Side-chain requirements of a minibinder against peptide deformylase

The binding site on peptide deformylase from Nitrosococcus oceani mixes glutamate-rich strands and loops with hydrophobic side chains, exposed backbone and a helix bearing positive charge. A binder has to cover the nonpolar parts while giving partners to the polar groups it shields from water. Here a 69-residue minibinder with two helices is mutated, and each mutant is compared with the running best. All structures and binding outcomes below come from computation, with no experimental measurement behind them.

Target sequence: MAILNILHYPDPRLRRKAQPVAAVDKSIKKLADDMLETMYQAPGIGLAAVQVNVPKQVVVIDISEDKSSPLVLINPEIVARQGKAESEEGCLSVPEIFEPVTRAAEITVHYLDREGQKQELQTQELLATCIQHELDHLEGKLFIDYFSTLKRQRIRKKAEKRQRLSA

Starting binder sequence: SERKREIEELFEELYAIFIYLFYRALHRLERATRGLPPGERRRRKREFMRAARELMKELTRAKDELLAQ

Backbone model:
Amino acid sequence: MAILNILHYPDPRLRRKAQPVAAVDKSIKKLADDMLETMYQAPGIGLAAVQVNVPKQVVVIDISEDKSSPLVLINPEIVARQGKAESEEGCLSVPEIFEPVTRAAEITVHYLDREGQKQELQTQELLATCIQHELDHLEGKLFIDYFSTLKRQRIRKKAEKRQRLSA
Amino acid sequence: SERKREIEELFEELYAIFIYLFYRALHRLERATRGLPPGERRRRKREFMRAARELMKELTRAKDELLAQ
């Protein structure tokens, strides 16, 4: 297992549109496994391949308390959305930001699992929020894109300060 | 400065850990409240997330004070 480098806003590579995976082969399985390890070490509950500089449609999530329920979503597509829910979100690629975002309350998502098998999942609450957040990454979207101009300006200023101190 | 860089790195880690722990607790809250009326479940979730947001603000205040020294 390898720990991958997580891109930080405003890195333009976060804005790329992820390409579908043609086949769930050994390299895709290794990517998913490396992403899970990276997510656990950060720590976080979700990670998209774009965030680790791989523009492919691969997402990993684990909302369990003990790392016992890893979920790998390959070529995911939300096919149904119902209702609205607001909850605070954070992102490993946008450090130190924890702000409310409105998402669909319930979703149905189609995806390939780690073994390449077609799956359908209907879910709500934290898992639904997490799936929607991660799938936005595959379209080059960040959760801060939903914020006011003033909030986005403050976040950009923080990110620029962090870049200066890390340089 | 090296001191300010170290403070930034520390708080980046602290924020990530706190956000992660809040999500773990939220998931536990979701499971623990499934027997309650939907309105009550929503109210408890809102209260929990509000408290989480306030703690994050306190982390920011502490970080800003350290950076100002």
């Amino acid at each position: 297992m390898a720990i991958l480098n997580i891109l930080h806003y405003p890195d333009p590579r976060l804005r790329r549109k992820a390409q579908p995976v043609a086949a769930v082969d050994k390299s895709i399985k290794k990517l998913a496994d490396d992403m899970l390890e990276t997510m656990y070490q950060a720590p976080g509950i979700g990670l998209a391949a774009v965030q680790v500089n791989v523009p492919k449609q691969v997402v990993v999530i684990d909302i369990s308390e003990d790392k016992s329920s890893p979920l790998v979503l390959i070529n995911p597509e939300i096919v149904a959305r119902q209702g609205k829910a607001e909850s605070e979100e954070g992102c490993l690629s946008v450090p130190e930001i924890f702000e409310p975002v409105t998402r669909a309350a319930e979703i149905t998502v189609h995806y390939l699992d780690r073994e390449g098998q077609k799956q359908e999942l209907q879910t709500q609450e934290l898992l639904a929020t997490c799936i929607q957040h991660e799938l936005d990454h595959l379209e080059g979207k960040l959760f801060i894109d939903y914020f006011s101009t003033l909030k986005r300006q403050r976040i950009r200023k923080k990110a620029e300060k962090r870049q200066r101190l890390s340089a | 400065s090296e001191r300010k860089r170290e403070i930034e790195e520390l708080f980046e880690e602290l924020y990530a850990i706190f956000i992660y722990l809040f999500y773990r607790a939220l998931h536990r809250l979701e499971r623990a409240t499934r027997g309650l009326p939907p309105g009550e479940r929503r109210r408890r979730k809102r209260e929990f997330m509000r408290a989480a947001r306030e703690l994050m603000k306190e982390l920011t205040r502490a970080k800003d004070e350290l950076l100002a020294q």

Mutations are always in the binder, and residues of the enzyme are marked as target residues.

Tyr15Ile, Arg53Thr and Lys63Tyr together slightly decrease predicted affinity, and the starting design remains the running best. On helix 2, Thr53 replaces a salt bridge to target Glu88 with a hydrogen bond, and Tyr63 gives up the salt bridge to target Glu96. On helix 1, Ile15 touches target Glu96 as the tyrosine does. Lost charge pairing may explain the small cost.

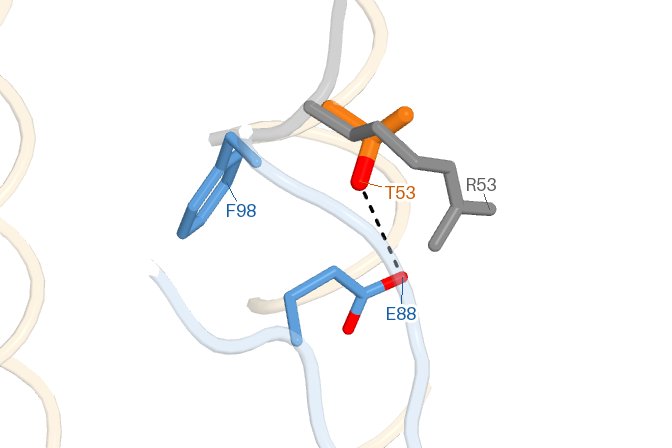
Arg53Thr near target Glu88 and Phe98, with the old side chain gray, the new one orange and target residues blue. Each close-up shows one of several predicted models, with close polar atoms joined by dashes; a bond that most other predictions lack is treated as absent in the text.

A mutant carrying Phe11Lys, Tyr23Phe and Arg28Asn, all on helix 1, is predicted to bind more weakly and is dropped. Phe23 still lies against target Ile45 and Leu126, but lacks the hydroxyl that bonds to the backbone of target Glu88 and Gly90. Asn28 hardly reaches target Glu65. Lys11 gains a salt bridge to target Glu96 while binder Lys63 loses its own. The missing hydroxyl is one plausible cause among these.

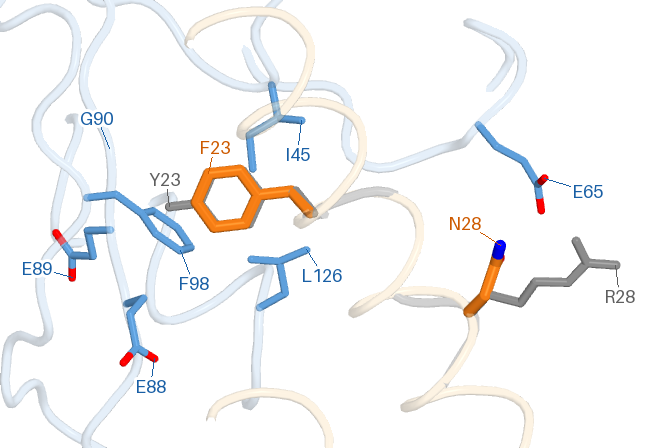
Tyr23Phe and Arg28Asn with target Ile45, Glu65, Glu88, Gly90 and Leu126.

Glu8Ile leaves predicted affinity about the same and is not retained. Early in helix 1, the glutamate touches target Leu165 and sits near the like charge of target Glu96. Isoleucine removes that pairing and rests against target Arg162 and Leu165, but binder Arg5 leaves target Leu165, which may offset any benefit.

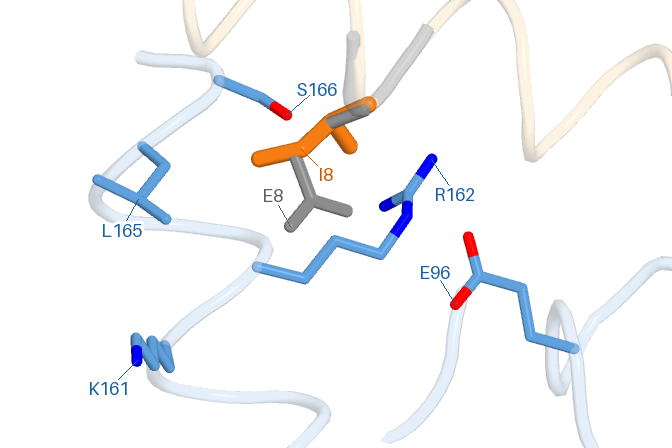
Glu8Ile with target Glu96, Arg162 and Leu165.

With Arg31His, the design is about as likely to bind, by the model, and the running best stands. The arginine forms a salt bridge from helix 1 to target Glu65, whereas histidine finds no lasting partner. This bridge appears dispensable, as charge pairs exposed to water often are.

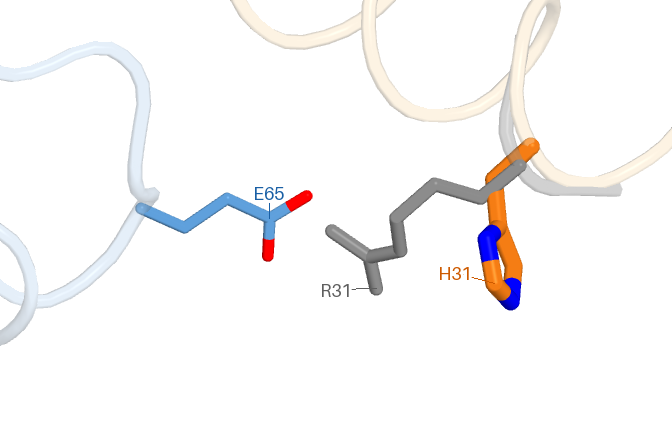
Arg31His with target Glu65.

Predicted affinity decreases with Glu30His, so the glutamate stays. Although it lies near the negative charge of target Glu125, this helix 1 residue contacts target Leu126 and hydrogen-bonds to its backbone. Histidine keeps only the contact with target Glu125. The backbone bond and the packing around it seem to be worth more than relief from repulsion.

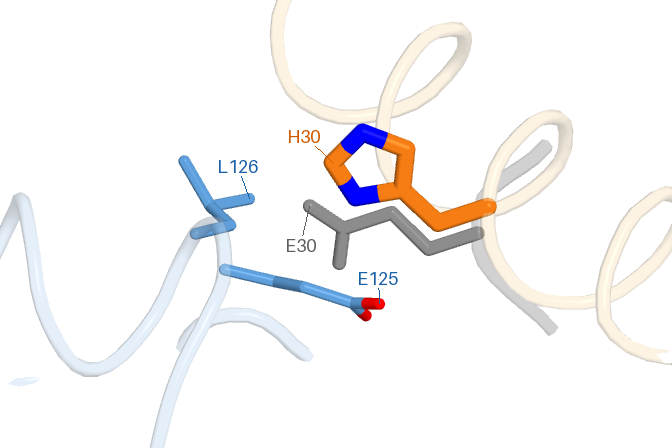
Glu30His with target Glu125 and Leu126.

Phe11His increases predicted affinity and becomes the running best. Phenylalanine only grazes target Glu96, while the smaller, polar histidine settles against it. One helical turn away, binder Tyr15 gains hydrogen bonds to the backbone of target Cys91 and Val94, along with contact with target Pro95. The benefit may therefore be partly indirect, arising from a better seating of Tyr15 in this loop.

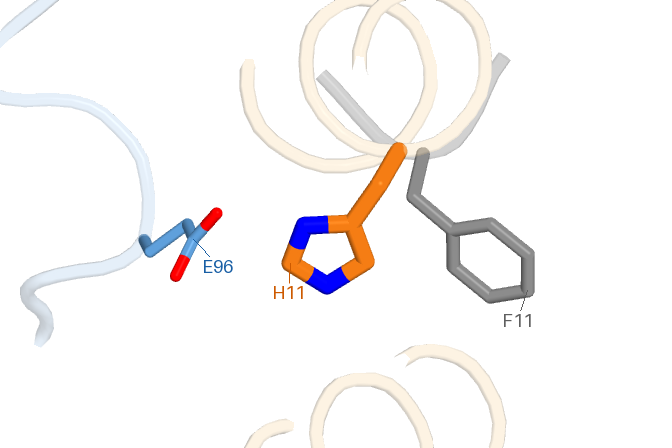
Phe11His with target Glu96.

The Ile19Trp mutant is predicted to bind far more weakly and is discarded. From the middle of helix 1, isoleucine fits against target Gly90, Cys91 and Phe98. Tryptophan loses target Cys91, and binder Tyr15 loses its bonds to the backbone of target Cys91 and Val94. The indole is probably too bulky here and disturbs its neighbor's fit.

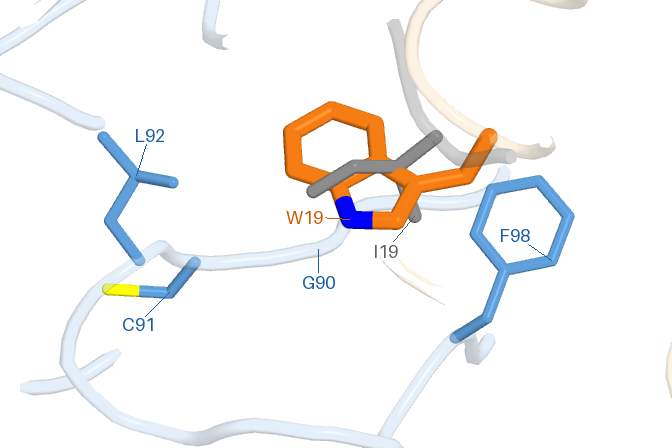
Ile19Trp with target Gly90, Cys91, Leu92 and Phe98.

Tyr15Trp makes the design less likely to bind, by the model, and is not kept. In the running best, tyrosine hydrogen-bonds to the backbone of target Cys91, Val94 and Ile97. Tryptophan covers the same loop and also reaches target Gly90, but makes none of those bonds. Binder Phe18 and Ile19 also lose contact with target Phe98 and Gly90, respectively, so disturbed packing nearby may contribute.

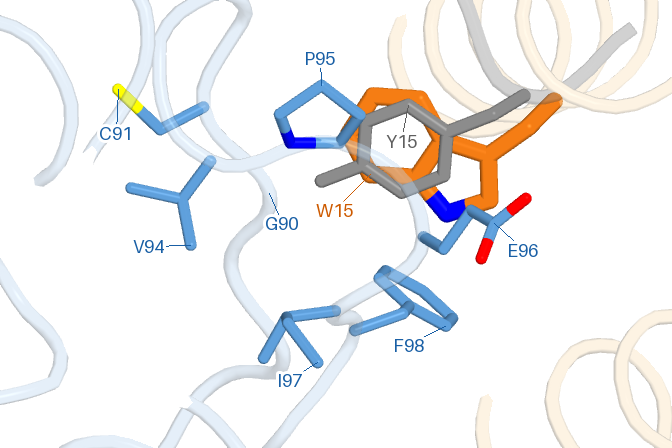
Tyr15Trp with target Gly90, Cys91, Val94 and Ile97.

Tyr15Asn also decreases predicted affinity, leaving tyrosine in place. Asparagine touches only target Glu96, without the backbone bonds or the broad coverage of the ring, and binder Phe18 again loses target Phe98. A polar group alone seems insufficient, probably because this side chain is too short to reach into the loop.

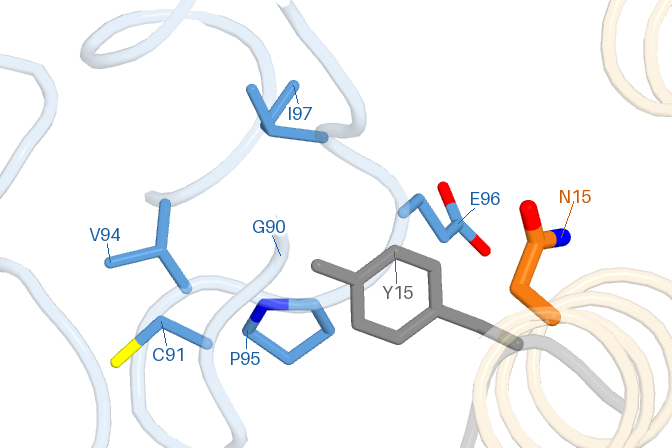
Tyr15Asn with target Cys91, Val94, Glu96 and Ile97.

Glu13Lys is predicted to bind slightly more tightly and joins His11 in the running best. The glutamate on helix 1 has no persistent contact with the enzyme, but lysine hydrogen-bonds to the backbone of target Gln41 and Ala42. These residues end a helix, where free carbonyl oxygens are expected to suit a positively charged donor.

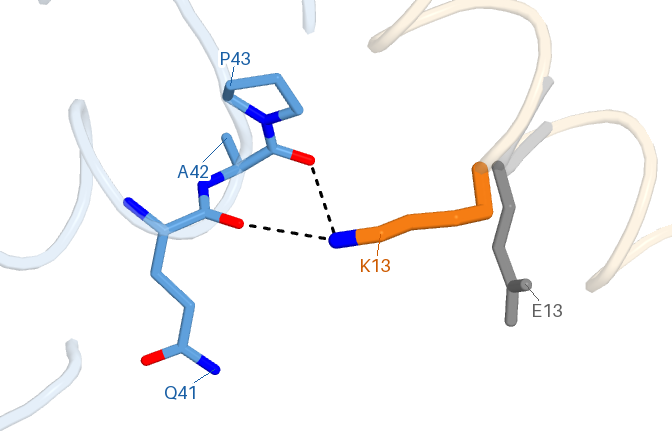
Glu13Lys with target Gln41, Ala42 and Pro43.

Ile19Leu has no appreciable effect on predicted affinity and is set aside. In this background isoleucine contacts target Gly90, and leucine extends the contact to target Cys91 and Phe98. The position appears to accept either branching pattern at this size, with no evident reward for the added contacts.

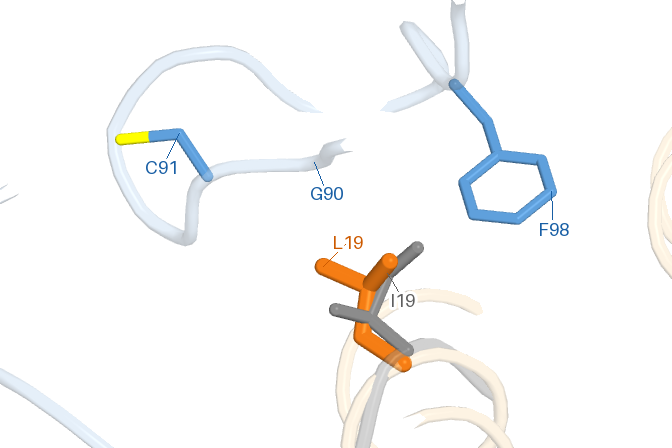
Ile19Leu with target Gly90, Cys91 and Phe98.

Combining Glu8Tyr, Tyr15Trp and Phe22Arg on helix 1 sharply decreases predicted affinity, and none is carried forward. Tyr8 touches target Arg162 but cannot keep the salt bridge that Glu8 now makes with it. Trp15 forfeits the tyrosine's backbone bonds. Arg22 gains a salt bridge to target Glu88, yet puts a charged group beside target Phe98 in place of an aromatic ring. Poorer hydrophobic packing may contribute, though the three effects cannot be separated.

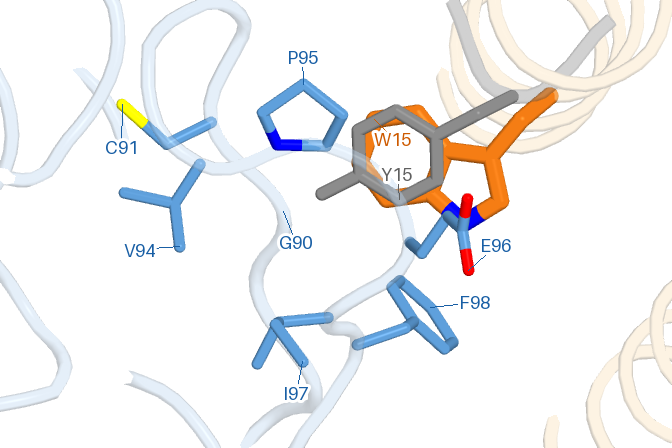
Tyr15Trp with target Gly90, Cys91, Pro95 and Phe98.

Tyr15Trp alone, now in the Lys13 background, leaves predicted affinity essentially level, and tyrosine is retained. Tryptophan again trades backbone bonds for contact with target Gly90 and Cys91, but this time binder Phe18 and Ile19 show no loss of contact. A large ring may compensate when the surrounding packing survives. The result also suggests that Trp15 alone does not account for the preceding drop.

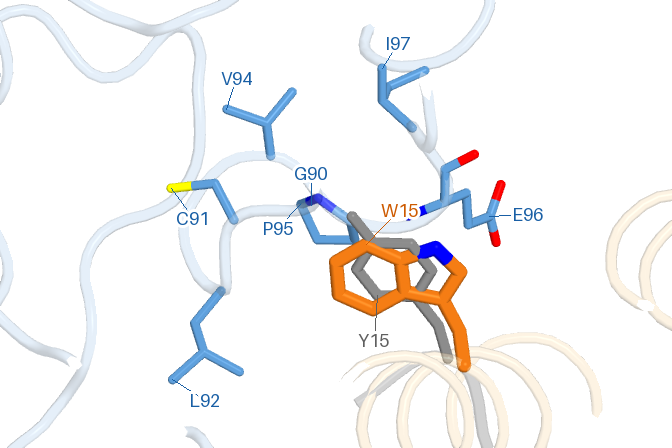
Tyr15Trp with target Gly90, Cys91, Pro95 and Glu96.

With Glu8Ile, Ile19Leu and Met49Glu together, predicted affinity increases, and all three enter the running best. Ile8 lies against target Arg162 and Leu165, and Leu19 against target Gly90, Cys91 and Phe98. On helix 2, methionine simply touches target Ser87 and Glu88, whereas Glu49 hydrogen-bonds to the backbone of the latter. Binder His11 also gains a bond to target Arg162. The first two mutations are neutral singly, but Met49Glu is not tested alone, so the gain belongs to the combination.

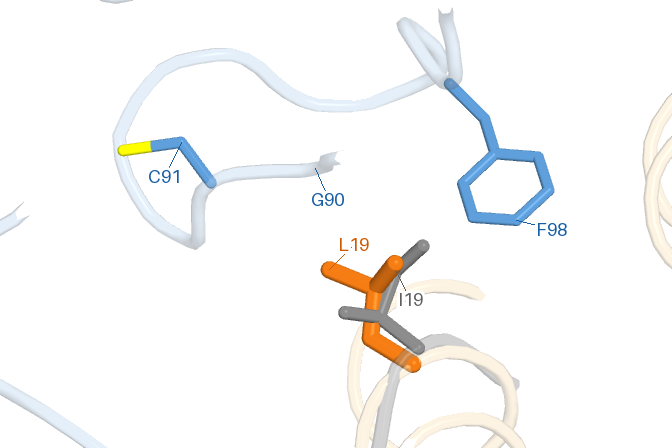
Ile19Leu with target Gly90, Cys91 and Phe98.

The Arg28Tyr mutant is predicted to bind about as tightly as the running best, which it does not replace. Tyrosine gives up the arginine's salt bridge and packing with target Glu65. Meanwhile binder Arg24 gains hydrogen bonds to the backbone of target Ile63 and Ser64, which may make up the difference.

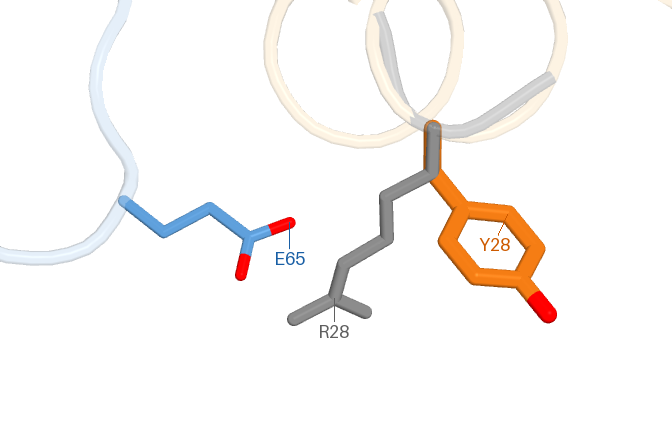
Arg28Tyr with target Glu65.

Ser1Tyr, Glu30Arg and Lys45Asn yield a mutant that is less likely to bind, by the model, and it is dropped. Position 1 only brushes target Leu165 in either form. Arg30, despite its opposite charge, forms no salt bridge to target Glu125 and loses the hold on target Leu126, much as His30 does. On helix 2, Asn45 loses the lysine's hydrogen bonds to target Ser87 and the backbone of target Glu86. Either loss could underlie the decrease.

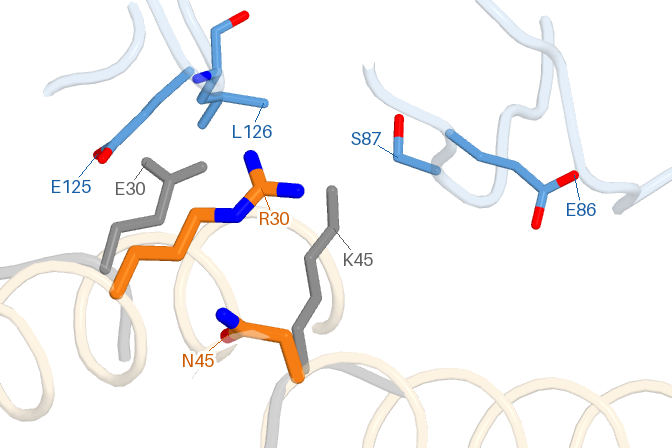
Glu30Arg and Lys45Asn with target Glu86, Ser87, Glu125 and Leu126.

His11Tyr, Phe22Tyr and Phe48Leu leave predicted affinity about where it is and are not adopted. Tyr11 lacks the histidine's contacts with target Glu96 and Arg162. Tyr22 preserves the ring's packing against target Glu88 and Phe98, and position 48 on helix 2 has no stable target partner either way. Binder Glu49 also loses its backbone bond. The contacts do not explain why these losses cost so little.

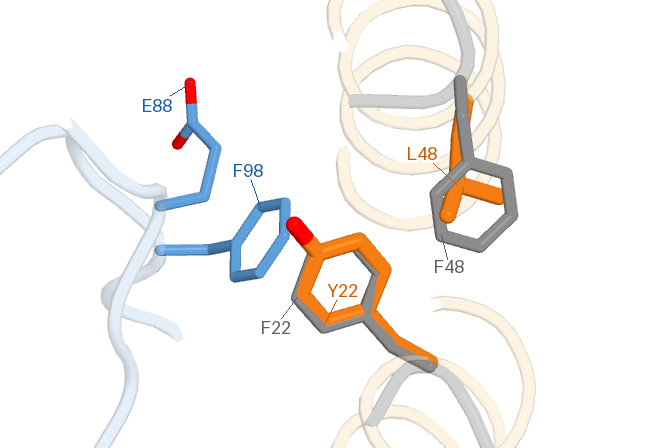
Phe22Tyr and Phe48Leu with target Glu88 and Phe98.

Ile8Trp, Phe22Tyr and Lys63Ser together are predicted to weaken binding, so the running best is unchanged. Trp8 keeps target Arg162 but shifts from target Leu165 to Ser166, and the short Ser63 loses the salt bridge to target Glu96. Since Tyr22 keeps its contacts and is tolerated in the preceding mutant, positions 8 and 63 are the likelier causes.

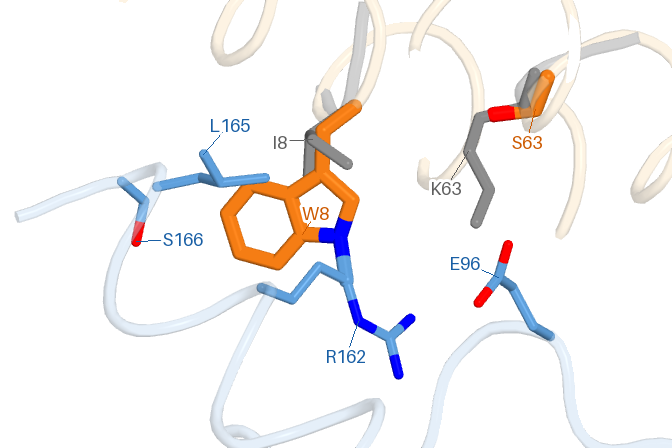
Ile8Trp and Lys63Ser with target Glu96, Arg162, Leu165 and Ser166.

The best design overall carries Glu8Ile, Phe11His, Glu13Lys, Ile19Leu and Met49Glu. It is predicted to bind far more tightly than the starting design, and its interface is modelled with confidence.

Final binder sequence: SERKREIIELHEKLYAIFLYLFYRALHRLERATRGLPPGERRRRKREFERAARELMKELTRAKDELLAQ

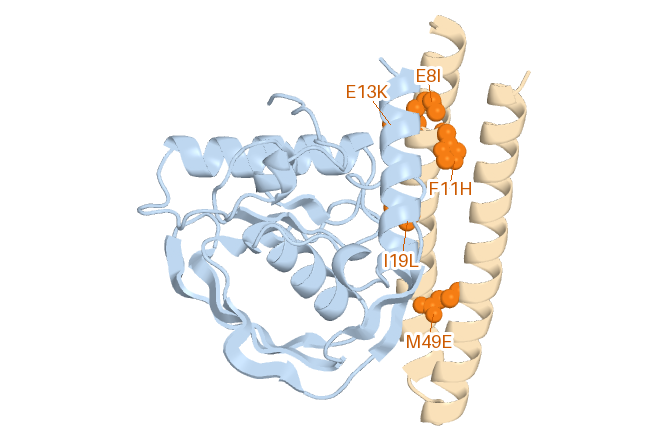
The final complex, with the target pale blue, the binder pale orange and side chains that differ from the start as orange spheres.

The predictions favor a binder that pairs well-fitted hydrophobic packing with hydrogen bonds to the target's exposed backbone. Helix 1 carries most of the interface. At its center they favor Tyr15, whose ring and hydroxyl engage the target loop from Cys91 to Ile97, histidine over phenylalanine at position 11, and leucine or isoleucine at position 19. Binder Phe18 and Phe22 cover target Phe98, while Tyr20 and Tyr23 cover target Ile45, although none of these rings is tested alone. Further backbone bonds come from a lysine donor at position 13 and a glutamate acceptor at position 30. Ile8, Lys45 and Glu49 have support only from combined mutations, as do the salt bridges from Arg53 and Lys63 to target Glu88 and Glu96. The arginines at positions 28 and 31 are each replaceable.

The predictions disfavor tryptophan at position 19, the short asparagine at position 15, and giving up Glu30 merely because it sits near another acid. Tryptophan at position 15 is neutral at best, and large aromatics at position 8 or arginine at position 22 appear only in combinations with lower predicted affinity. On this acidic surface, they favor preserving backbone hydrogen bonds and close fit ahead of matching every charge.